Scientist: The target is an MD-2-related lipid-recognition domain-containing protein from leotiomyceta, possibly just one domain of it: MEQIRFLAVNSLVWLAWFQSSSQRSTSTATSLSIPGFCPESRDTDLFQIEQLIVNPTPPLVEENLDIYIYGTFLSDISDHPVWNWYARENSTDNPGRSGTVPFCGIMETIEQPDVNREKECPPEKGFALISLHYYIPWFVGEGNFTVKFDAMTKEGERIYCLDGEFEMKYPEGKSV

The starting design is this minibinder: MEDKIEQIMEAMEELAEETEKDSELSFILFLVYIAIDAGGEFDEEALDYLADFLKDNYGYDID

In silico complex, binder last:
């Protein structure tokens, strides 16, 4: 009876081990492709990010972008959380642009295997895998961007905050 | 051209608030914002792409 459950546990351990190996590909050795934590983050963040995977790194125009965020929600998230963003193209003197979109919209898929819940979003306390799979249309263009992604509850409690720089490029061999 | 992109953004913002859990809409709206910041001007093809997206997915007419 117990043998099947042990095999399943062993499989999960192997998956975690492979995911740990992929952390090397998210290394900030290049420093231009993966955002970090905002200075005002982390200890009180409602979502404690444990791993962030961005594929491809850097993101490519006219290609799909896959993002995986592994972490733990320290509490249930209240209704209507928001995702506040800032972006600036670094080669210009423009001050950048900011806006707000629904957190439950931009965080495409939120899986919480240890939580029995009716709705996928807002998430409840516990481990979560957030998966994003988006296409980047041509009109975005190439550039170097400074970004900040500040996810918050409607009451102003920080879920997480990421900032950094990334380069947006067309795929190799694609002419402008 | 600029008036049409503003109409599109306004429509997307309204729809995003009404449908909250619409990941494709939220992401494309964010991408439009960053393209504008990069100094982009949306040509007829880009505007048609966005207008078609709104029409095909939400029945929203922008013309």
């Amino acid at each position: 009876m117990e043998q099947i459950r042990f095999l399943a546990v062993n499989s999960l351990v192997w998956l975690a081990w492979f995911q740990s190996s992929s952390q090397r590909s998210t290394s900030t050795a290049t420093s231009l492709s993966i955002p970090g934590f905002c200075p005002e983050s982390r200890d009180t963040d409602l979502f404690q990010i444990e791993q962030l995977i961005v594929n491809p790194t850097p993101p490519l125009v006219e290609e799909n972008l896959d993002i995986y965020i592994y972490g733990t929600f320290l509490s249930d998230i209240s209704d209507h959380p928001v995702w506040n963003w800032y972006a600036r193209e670094n080669s210009t003197d423009n001050p950048g642009r900011s806006g707000t979109v629904p957190f439950c919209g931009i965080m495409e898929t939120i899986e919480q295997p240890d939580v029995n819940r009716e709705k996928e979003c807002p998430p409840e306390k516990g481990f979560a895998l957030i998966s994003l799979h988006y296409y980047i249309p041509w009109f975005v263009g190439e550039g170097n961007f400074t970004v900040k992604f500040d996810a918050m509850t409607k009451e102003g409690e920080r879920i997480y905050c990421l900032d950094g720089e990334f380069e947006m490029k067309y795929p190799e061999g694609k002419s402008v | 051209m600029e008036d049409k992109i503003e109409q599109i953004m306004e429509a997307m913002e309204e729809l995003a608030e009404e449908t909250e859990k619409d990941s494709e809409l939220s992401f494309i709206l964010f991408l439009v914002y960053i393209a504008i910041d990069a100094g982009g001007e949306f040509d007829e093809e880009a505007l048609d792409y966005l207008a078609d997206f709104l029409k095909d997915n939400y029945g929203y007419d922008i013309d």

How does it sit?

Colleague: The structures and binding effects are all predictions from modelled interfaces, not measurements. The binder's second helix lies along the target, with Phe27 against target Ile106, Tyr134 and Ile136, and Phe30 against target Trp83, Trp85 and Phe149. The loop before it meets target Gly105, and the third helix covers target Trp138 and Phe139.

Scientist: The first round is A16F/A38K. Binder Ala16 grazes target Pro102, and Ala38 rests on target Glu89 and Phe145. Does the binder hold on any differently?

Colleague: Yes, it is predicted to lose hold, so the starting design stays. No reliable pose emerges. Either larger side chain might crowd a spot that accommodates alanine.

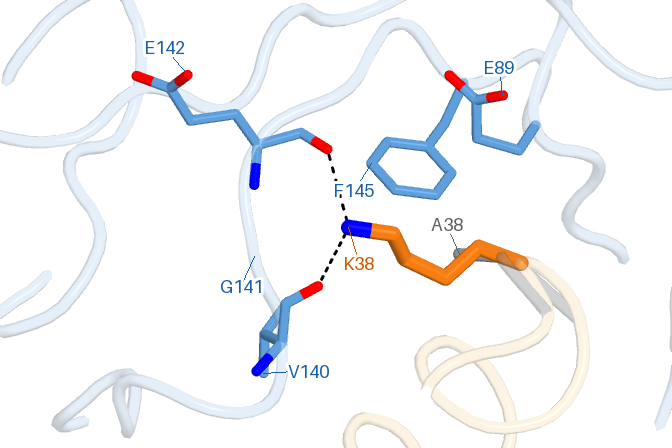
A38K near target Glu89 and Phe145, with the old side chain gray, the new one orange and target residues blue. Throughout, dashed lines are the polar contacts of just the one model drawn; the text counts only contacts that most of the models share.

Scientist: Next is L31A/Y33Q, where Leu31 contacts target Val140 and Tyr33 contacts target Trp85. How would you classify it?

Colleague: As affinity-enhancing in the prediction, making it the best design so far. Ala31 only brushes the target, Gln33 keeps the Trp85 contact, and binder Ile34 reaches target Phe145. Less bulk may let the helix settle, though neither substitution can be credited alone.

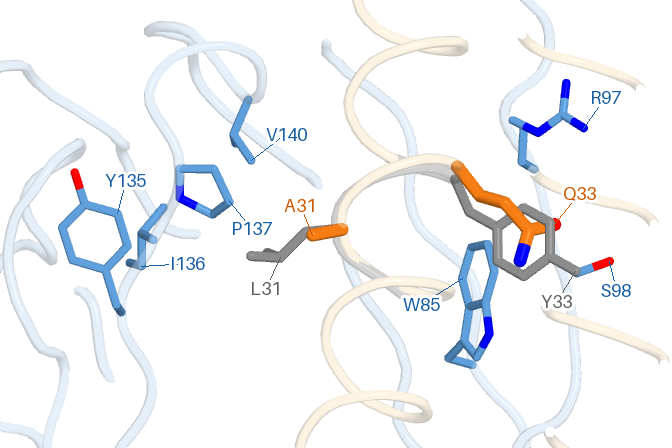
L31A/Y33Q with target Trp85, Arg97 and Val140.

Scientist: In E20H/V32S/Y49Q, Glu20 hydrogen-bonds to target His80 and Gly105, Val32 touches target Phe139, and Tyr49 lies on target Trp138 and Phe139. What is the effect?

Colleague: Very unfavourable: predicted binding suffers badly, and we discard it. There is no dependable pose, but polar replacements at 32 and 49 plausibly strip hydrophobic cover from those aromatic rings.

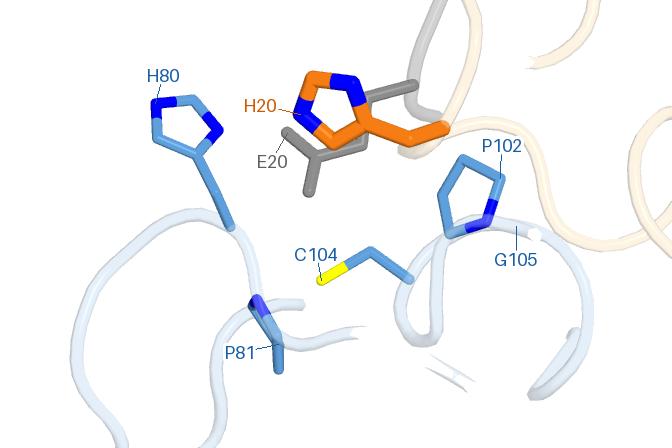
E20H near target His80 and Pro102, with the variant laid onto the earlier design's pose.

Scientist: D37A replaces an aspartate that hydrogen-bonds to target Glu89, Asn94 and Gly96 and touches target Arg97. Where does it rank?

Colleague: Above the best design so far in predicted binding, so it takes over. Ala37 keeps only the Arg97 contact, while binder Gln33 gains a hydrogen bond to that arginine. Perhaps the aspartate's bonds do not repay the cost of pulling a charge out of water.

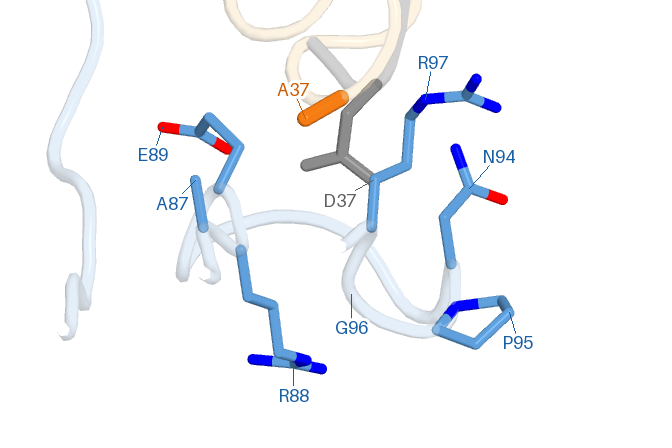
D37A beside target Glu89, Gly96 and Arg97.

Scientist: For D22L/F27I, Asp22 skims target Gly105, and Phe27 nestles against target Ile106 and Tyr134 through Ile136. Does the variant retain, exceed or fall short of our current binding?

Colleague: It is predicted to fall far short and is dropped. Its placement is uncertain. Isoleucine probably cannot fill the ring's space, though Leu22 may contribute.

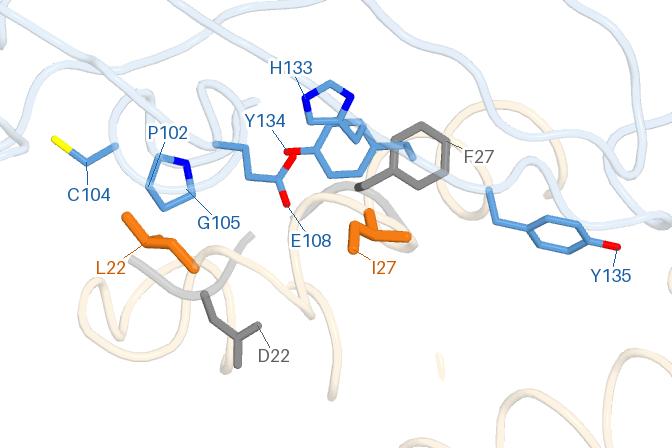
D22L/F27I near target Gly105 and Tyr134, with the variant laid onto the earlier design's pose.

Scientist: In S26F/Y49E, Ser26 sits against target Val101, Gly105 and Ile106, and Tyr49 against target Trp138 and Phe139. Briefly, how does binding change?

Colleague: The pair severely erodes predicted binding and is set aside. Glu49 hydrogen-bonds to Trp138 but leaves Phe139. Phe26 may wedge the helix away, since binder Ser23, Phe27 and Leu29 all lose contacts.

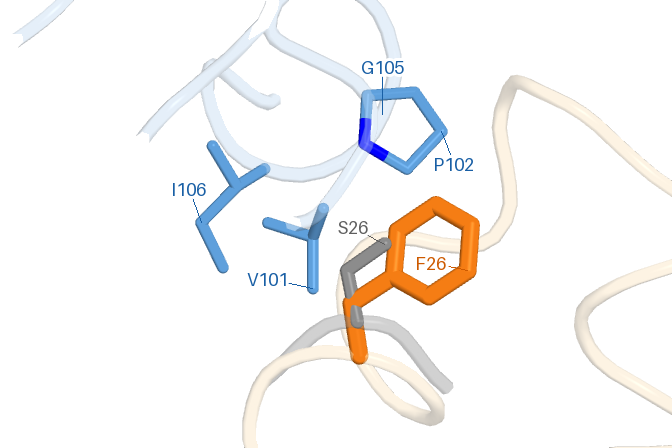
S26F with target Val101, Pro102, Gly105 and Ile106.

Scientist: Suppose we swap in A31R/A38V. Ala31 now touches target Pro137, and Ala38 meets target Glu89 and Phe145. Does the grip change?

Colleague: Yes, it is expected to weaken greatly, so we keep both alanines. No convincing pose appears. Arginine brings charge to a hydrophobic patch and valine adds branching, and either could be the obstacle.

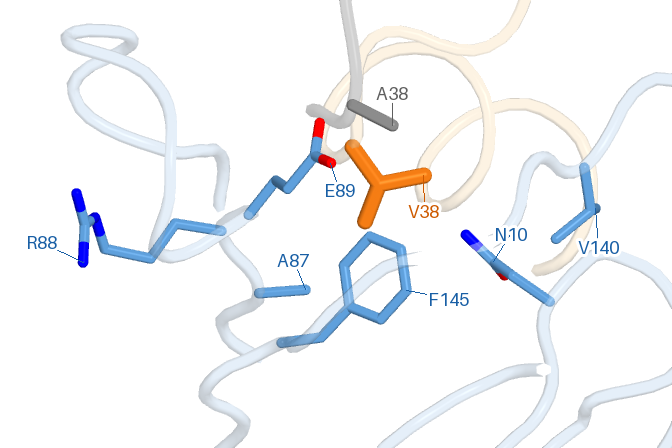
A38V near target Glu89 and Phe145.

Scientist: How does L29I/L50Q classify? Leu29 contacts target Val101, and Leu50 contacts target Phe139.

Colleague: As strongly affinity-reducing in the model, and it goes no further. Without a trustworthy pose, I can only suggest that glutamine is a poor partner for Phe139, or that isoleucine's branching fits badly.

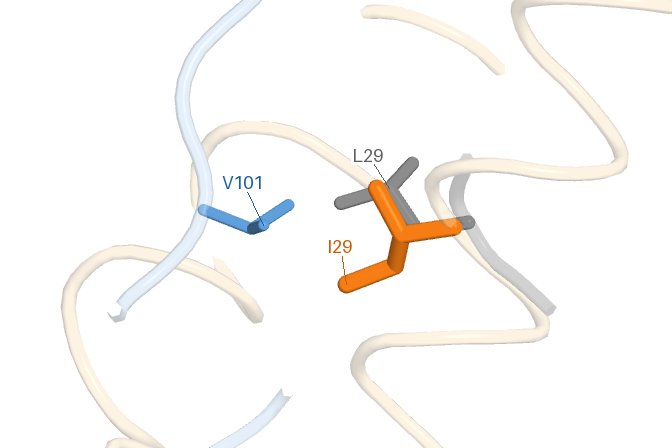
L29I beside target Val101.

Scientist: And how would you characterise L50V alone, at that same contact with target Phe139?

Colleague: Unfavourable: predicted binding suffers, so leucine stays. Val50 still reaches Phe139, but binder Ala31 loses target Pro137. Leucine's length and greater helix propensity may both matter.

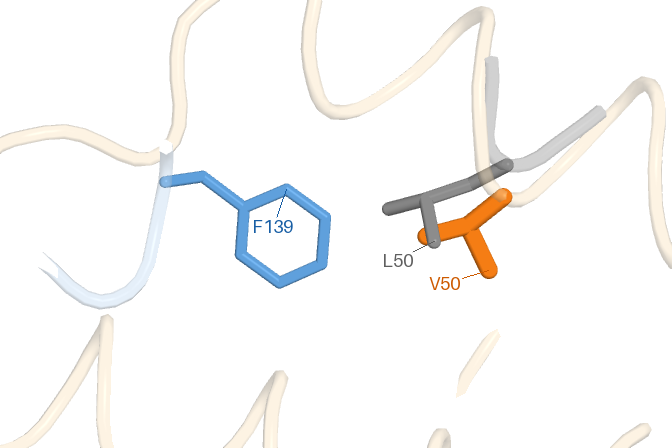
L50V beside target Phe139.

Scientist: Then E20P/I36L. Glu20 touches target His80 and Pro102 and shares a backbone hydrogen bond with target Gly105; Ile36 leans on target Arg97. How does it rank?

Colleague: Higher in predicted binding, becoming the best design so far. Pro20 gives up His80 but keeps Pro102 and the backbone bond. Leu36 stays on Arg97, and binder Ala37 adds target Ala87. Proline may stiffen the loop, or leucine may steady the helix.

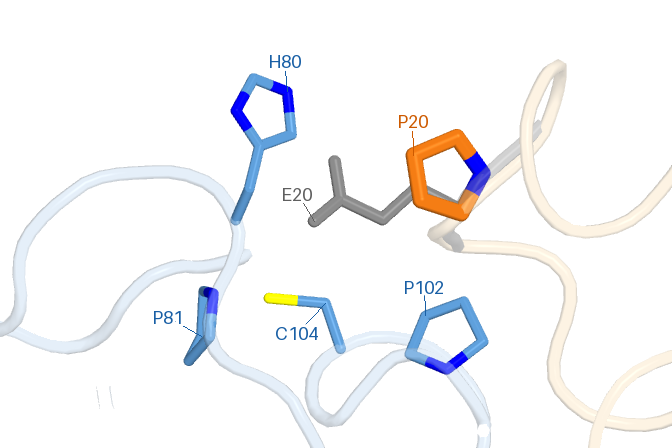
E20P with target His80, Pro102 and Cys104.

Scientist: With K21E/I28L, Lys21 hydrogen-bonds to the backbone of target Cys121, and Ile28 grazes target Pro137. Does it match the binding we have?

Colleague: It is predicted to exceed it, so we carry both forward. Glu21 and Leu28 make only glancing contacts, while binder Tyr49 picks up Pro137. The contacts do not clearly explain the gain.

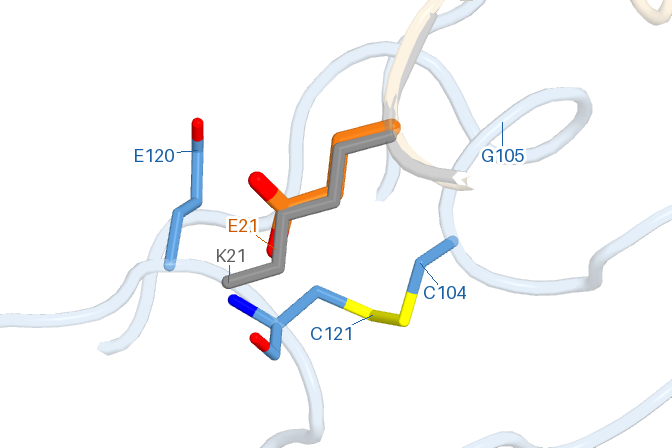
K21E near target Cys104, Glu120 and Cys121.

Scientist: What does F27M/L29V/E45D do? Phe27 lies against target Ile106 and Tyr134 through Ile136, Leu29 against target Val101, and Glu45 against target Trp138.

Colleague: It sharply erodes modelled binding and is not kept. Met27 gains target Glu108 but loses Tyr135 and Ile136. Val29 retains its partner, while Asp45 hardly reaches Trp138. Losing the ring and shortening the other side chains probably loosens the fit.

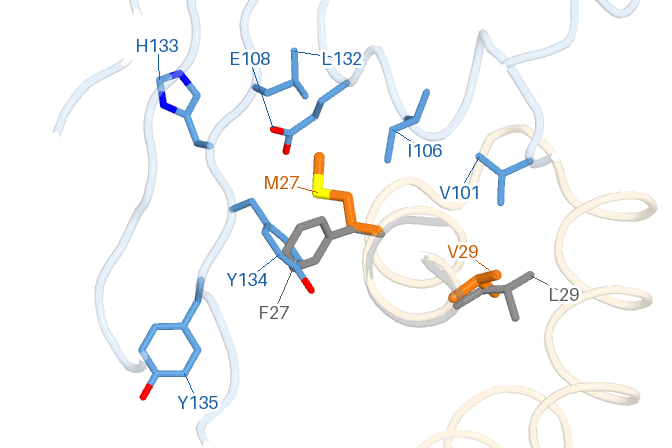
F27M/L29V with target Val101, Ile106 and Tyr134.

Scientist: In I34L/A38G, Ile34 touches target Phe145, and Ala38 touches target Glu89 and Phe145. Is the hold any different?

Colleague: Not really; it is predicted to be about the same, so the best design so far stands. Leu34 adds target Val140 and binder Ala37 regains target Ala87, while Gly38 makes little contact. Gains and losses may cancel.

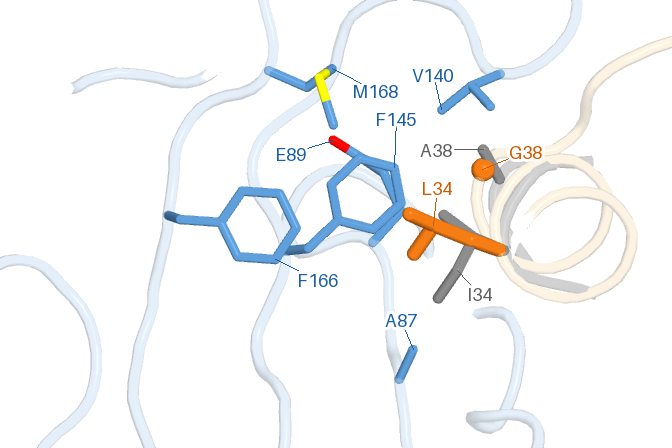
I34L/A38G with target Glu89, Val140 and Phe145.

Scientist: Which class does Q33I/A38P fall into? Gln33 rests on target Trp85, and Ala38 on target Glu89 and Phe145.

Colleague: Strongly affinity-reducing, by prediction, so it is rejected. Both keep their partners and add others, Ile33 reaching target Arg97 and Pro38 target Asn94. However, binder Ser23, Ser26 and Ala37 lose contacts. Proline may distort the helix and shift its seating.

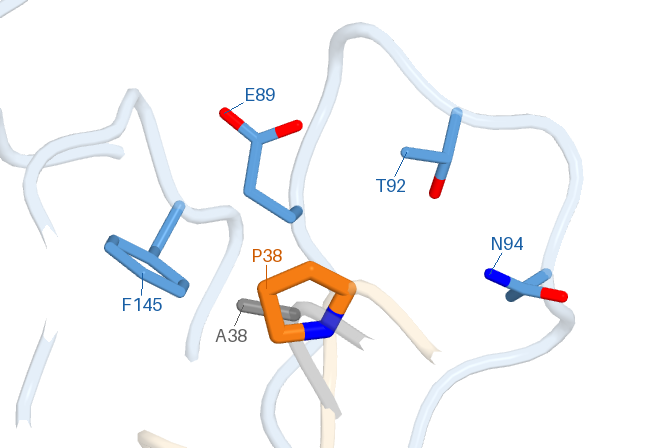
A38P near target Glu89, Asn94 and Phe145.

Scientist: What is the effect of Q33K alone, at the glutamine touching target Trp85?

Colleague: Unfavourable for predicted binding, so glutamine remains. Lys33 still touches Trp85, leaving the contacts uninformative. Its positive charge might be unwelcome near target Arg97.

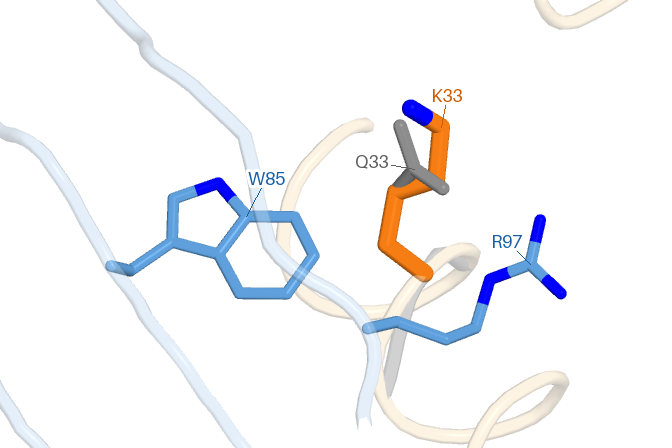
Q33K with target Trp85 and Arg97.

Scientist: Now M1S/I34L/A38G. Met1 has no steady target contact, Ile34 meets target Phe145, and Ala38 meets target Glu89 and Phe145. Where does this rank?

Colleague: Above the best design so far in the prediction, and it replaces it. Leu34 again adds target Val140, and Gly38 scarcely touches anything. Only Ser1 distinguishes this from the earlier neutral pair, and it has no steady contact either, so the interface does not explain the difference.

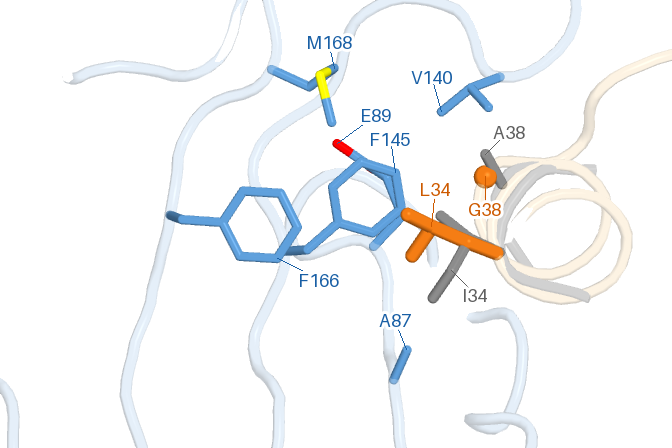
I34L/A38G beside target Ala87, Val140 and Phe145.

Scientist: In A16V/L28Y/L50P, Ala16 contacts target Pro102, Leu28 brushes target Pro137, and Leu50 contacts target Phe139. Is binding retained, exceeded or diminished?

Colleague: The variant is predicted to fall short, and we leave it. Val16 and Pro50 keep their partners, and Tyr28 engages Pro137 and Phe139. But binder Ala46 loses Phe139 and Tyr49 loses target Trp138, suggesting that proline disturbs the third helix.

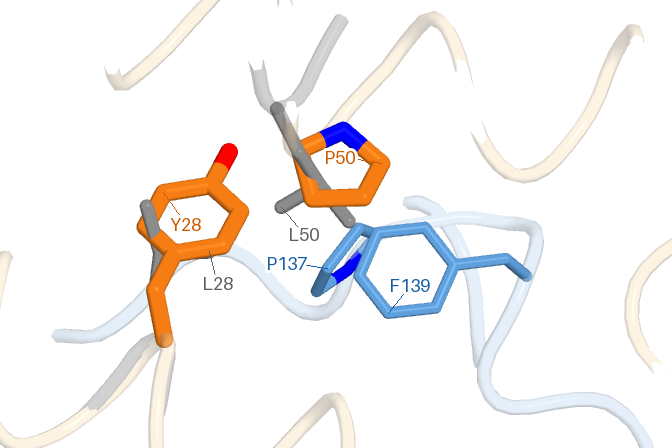
L28Y/L50P with target Pro137 and Phe139.

Scientist: How does S26L/A35L change binding? Ser26 sits by target Val101, Gly105 and Ile106, and Ala35 by target Phe139 and Val140.

Colleague: It heavily erodes predicted binding and is not adopted. Leu26 keeps its neighbours, but Leu35 loses Val140. Binder Pro20 loses its backbone bond to Gly105, and Ala16 and Leu29 lose contacts too. The added bulk probably pushes the partners out of register.

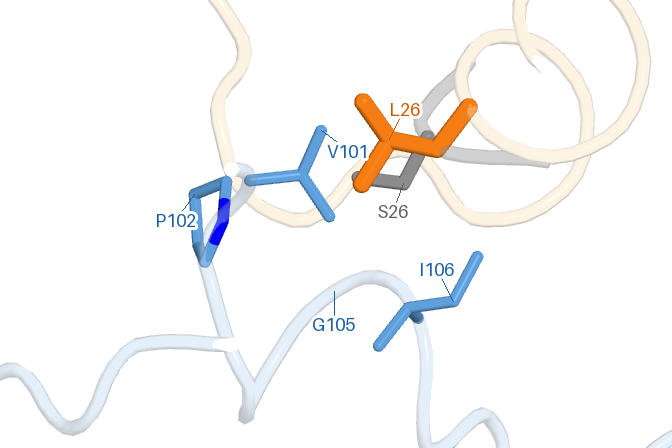
S26L with target Val101, Gly105 and Ile106.

Scientist: Which design is best overall?

Colleague: The one carrying M1S/E20P/K21E/I28L/L31A/Y33Q/I34L/I36L/D37A/A38G. It has a confidently modelled interface and far better predicted binding than the start. Its sequence is: SEDKIEQIMEAMEELAEETPEDSELSFLLFAVQLALAGGGEFDEEALDYLADFLKDNYGYDID

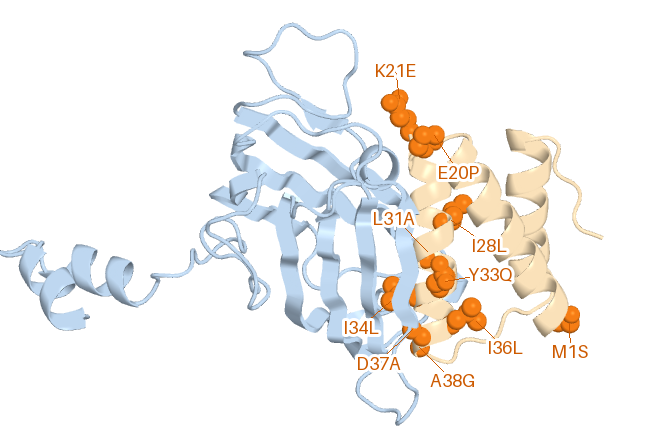
The whole final complex, with the target pale blue, the binder pale orange and side chains that differ from the start as orange spheres.

Scientist: So what does this target want from a binder?

Colleague: The predictions favour a close-fitting, largely hydrophobic helix. Keep binder Phe27 against target Ile106 and Tyr134, and Leu29 against target Val101. Binder Phe30, on target Trp83, Trp85 and Phe149, looks central but is never varied. Surround target Phe139 with binder Val32, Ala35, Phe42, Ala46, Tyr49 and Leu50, with Tyr49 also covering target Trp138. The best design also has Pro20 bonding through its backbone to target Gly105, and Leu34 against target Val140 and Phe145.

Small side chains are favoured at binder positions 26, 31, 35, 37 and 38. The predictions argue against bulk there, polar replacements around target Phe139, and proline at 38 or 50, although that evidence comes from combined substitutions. Single substitutions give the clearest preferences: alanine over aspartate at 37, glutamine over lysine at 33, and leucine over valine at 50.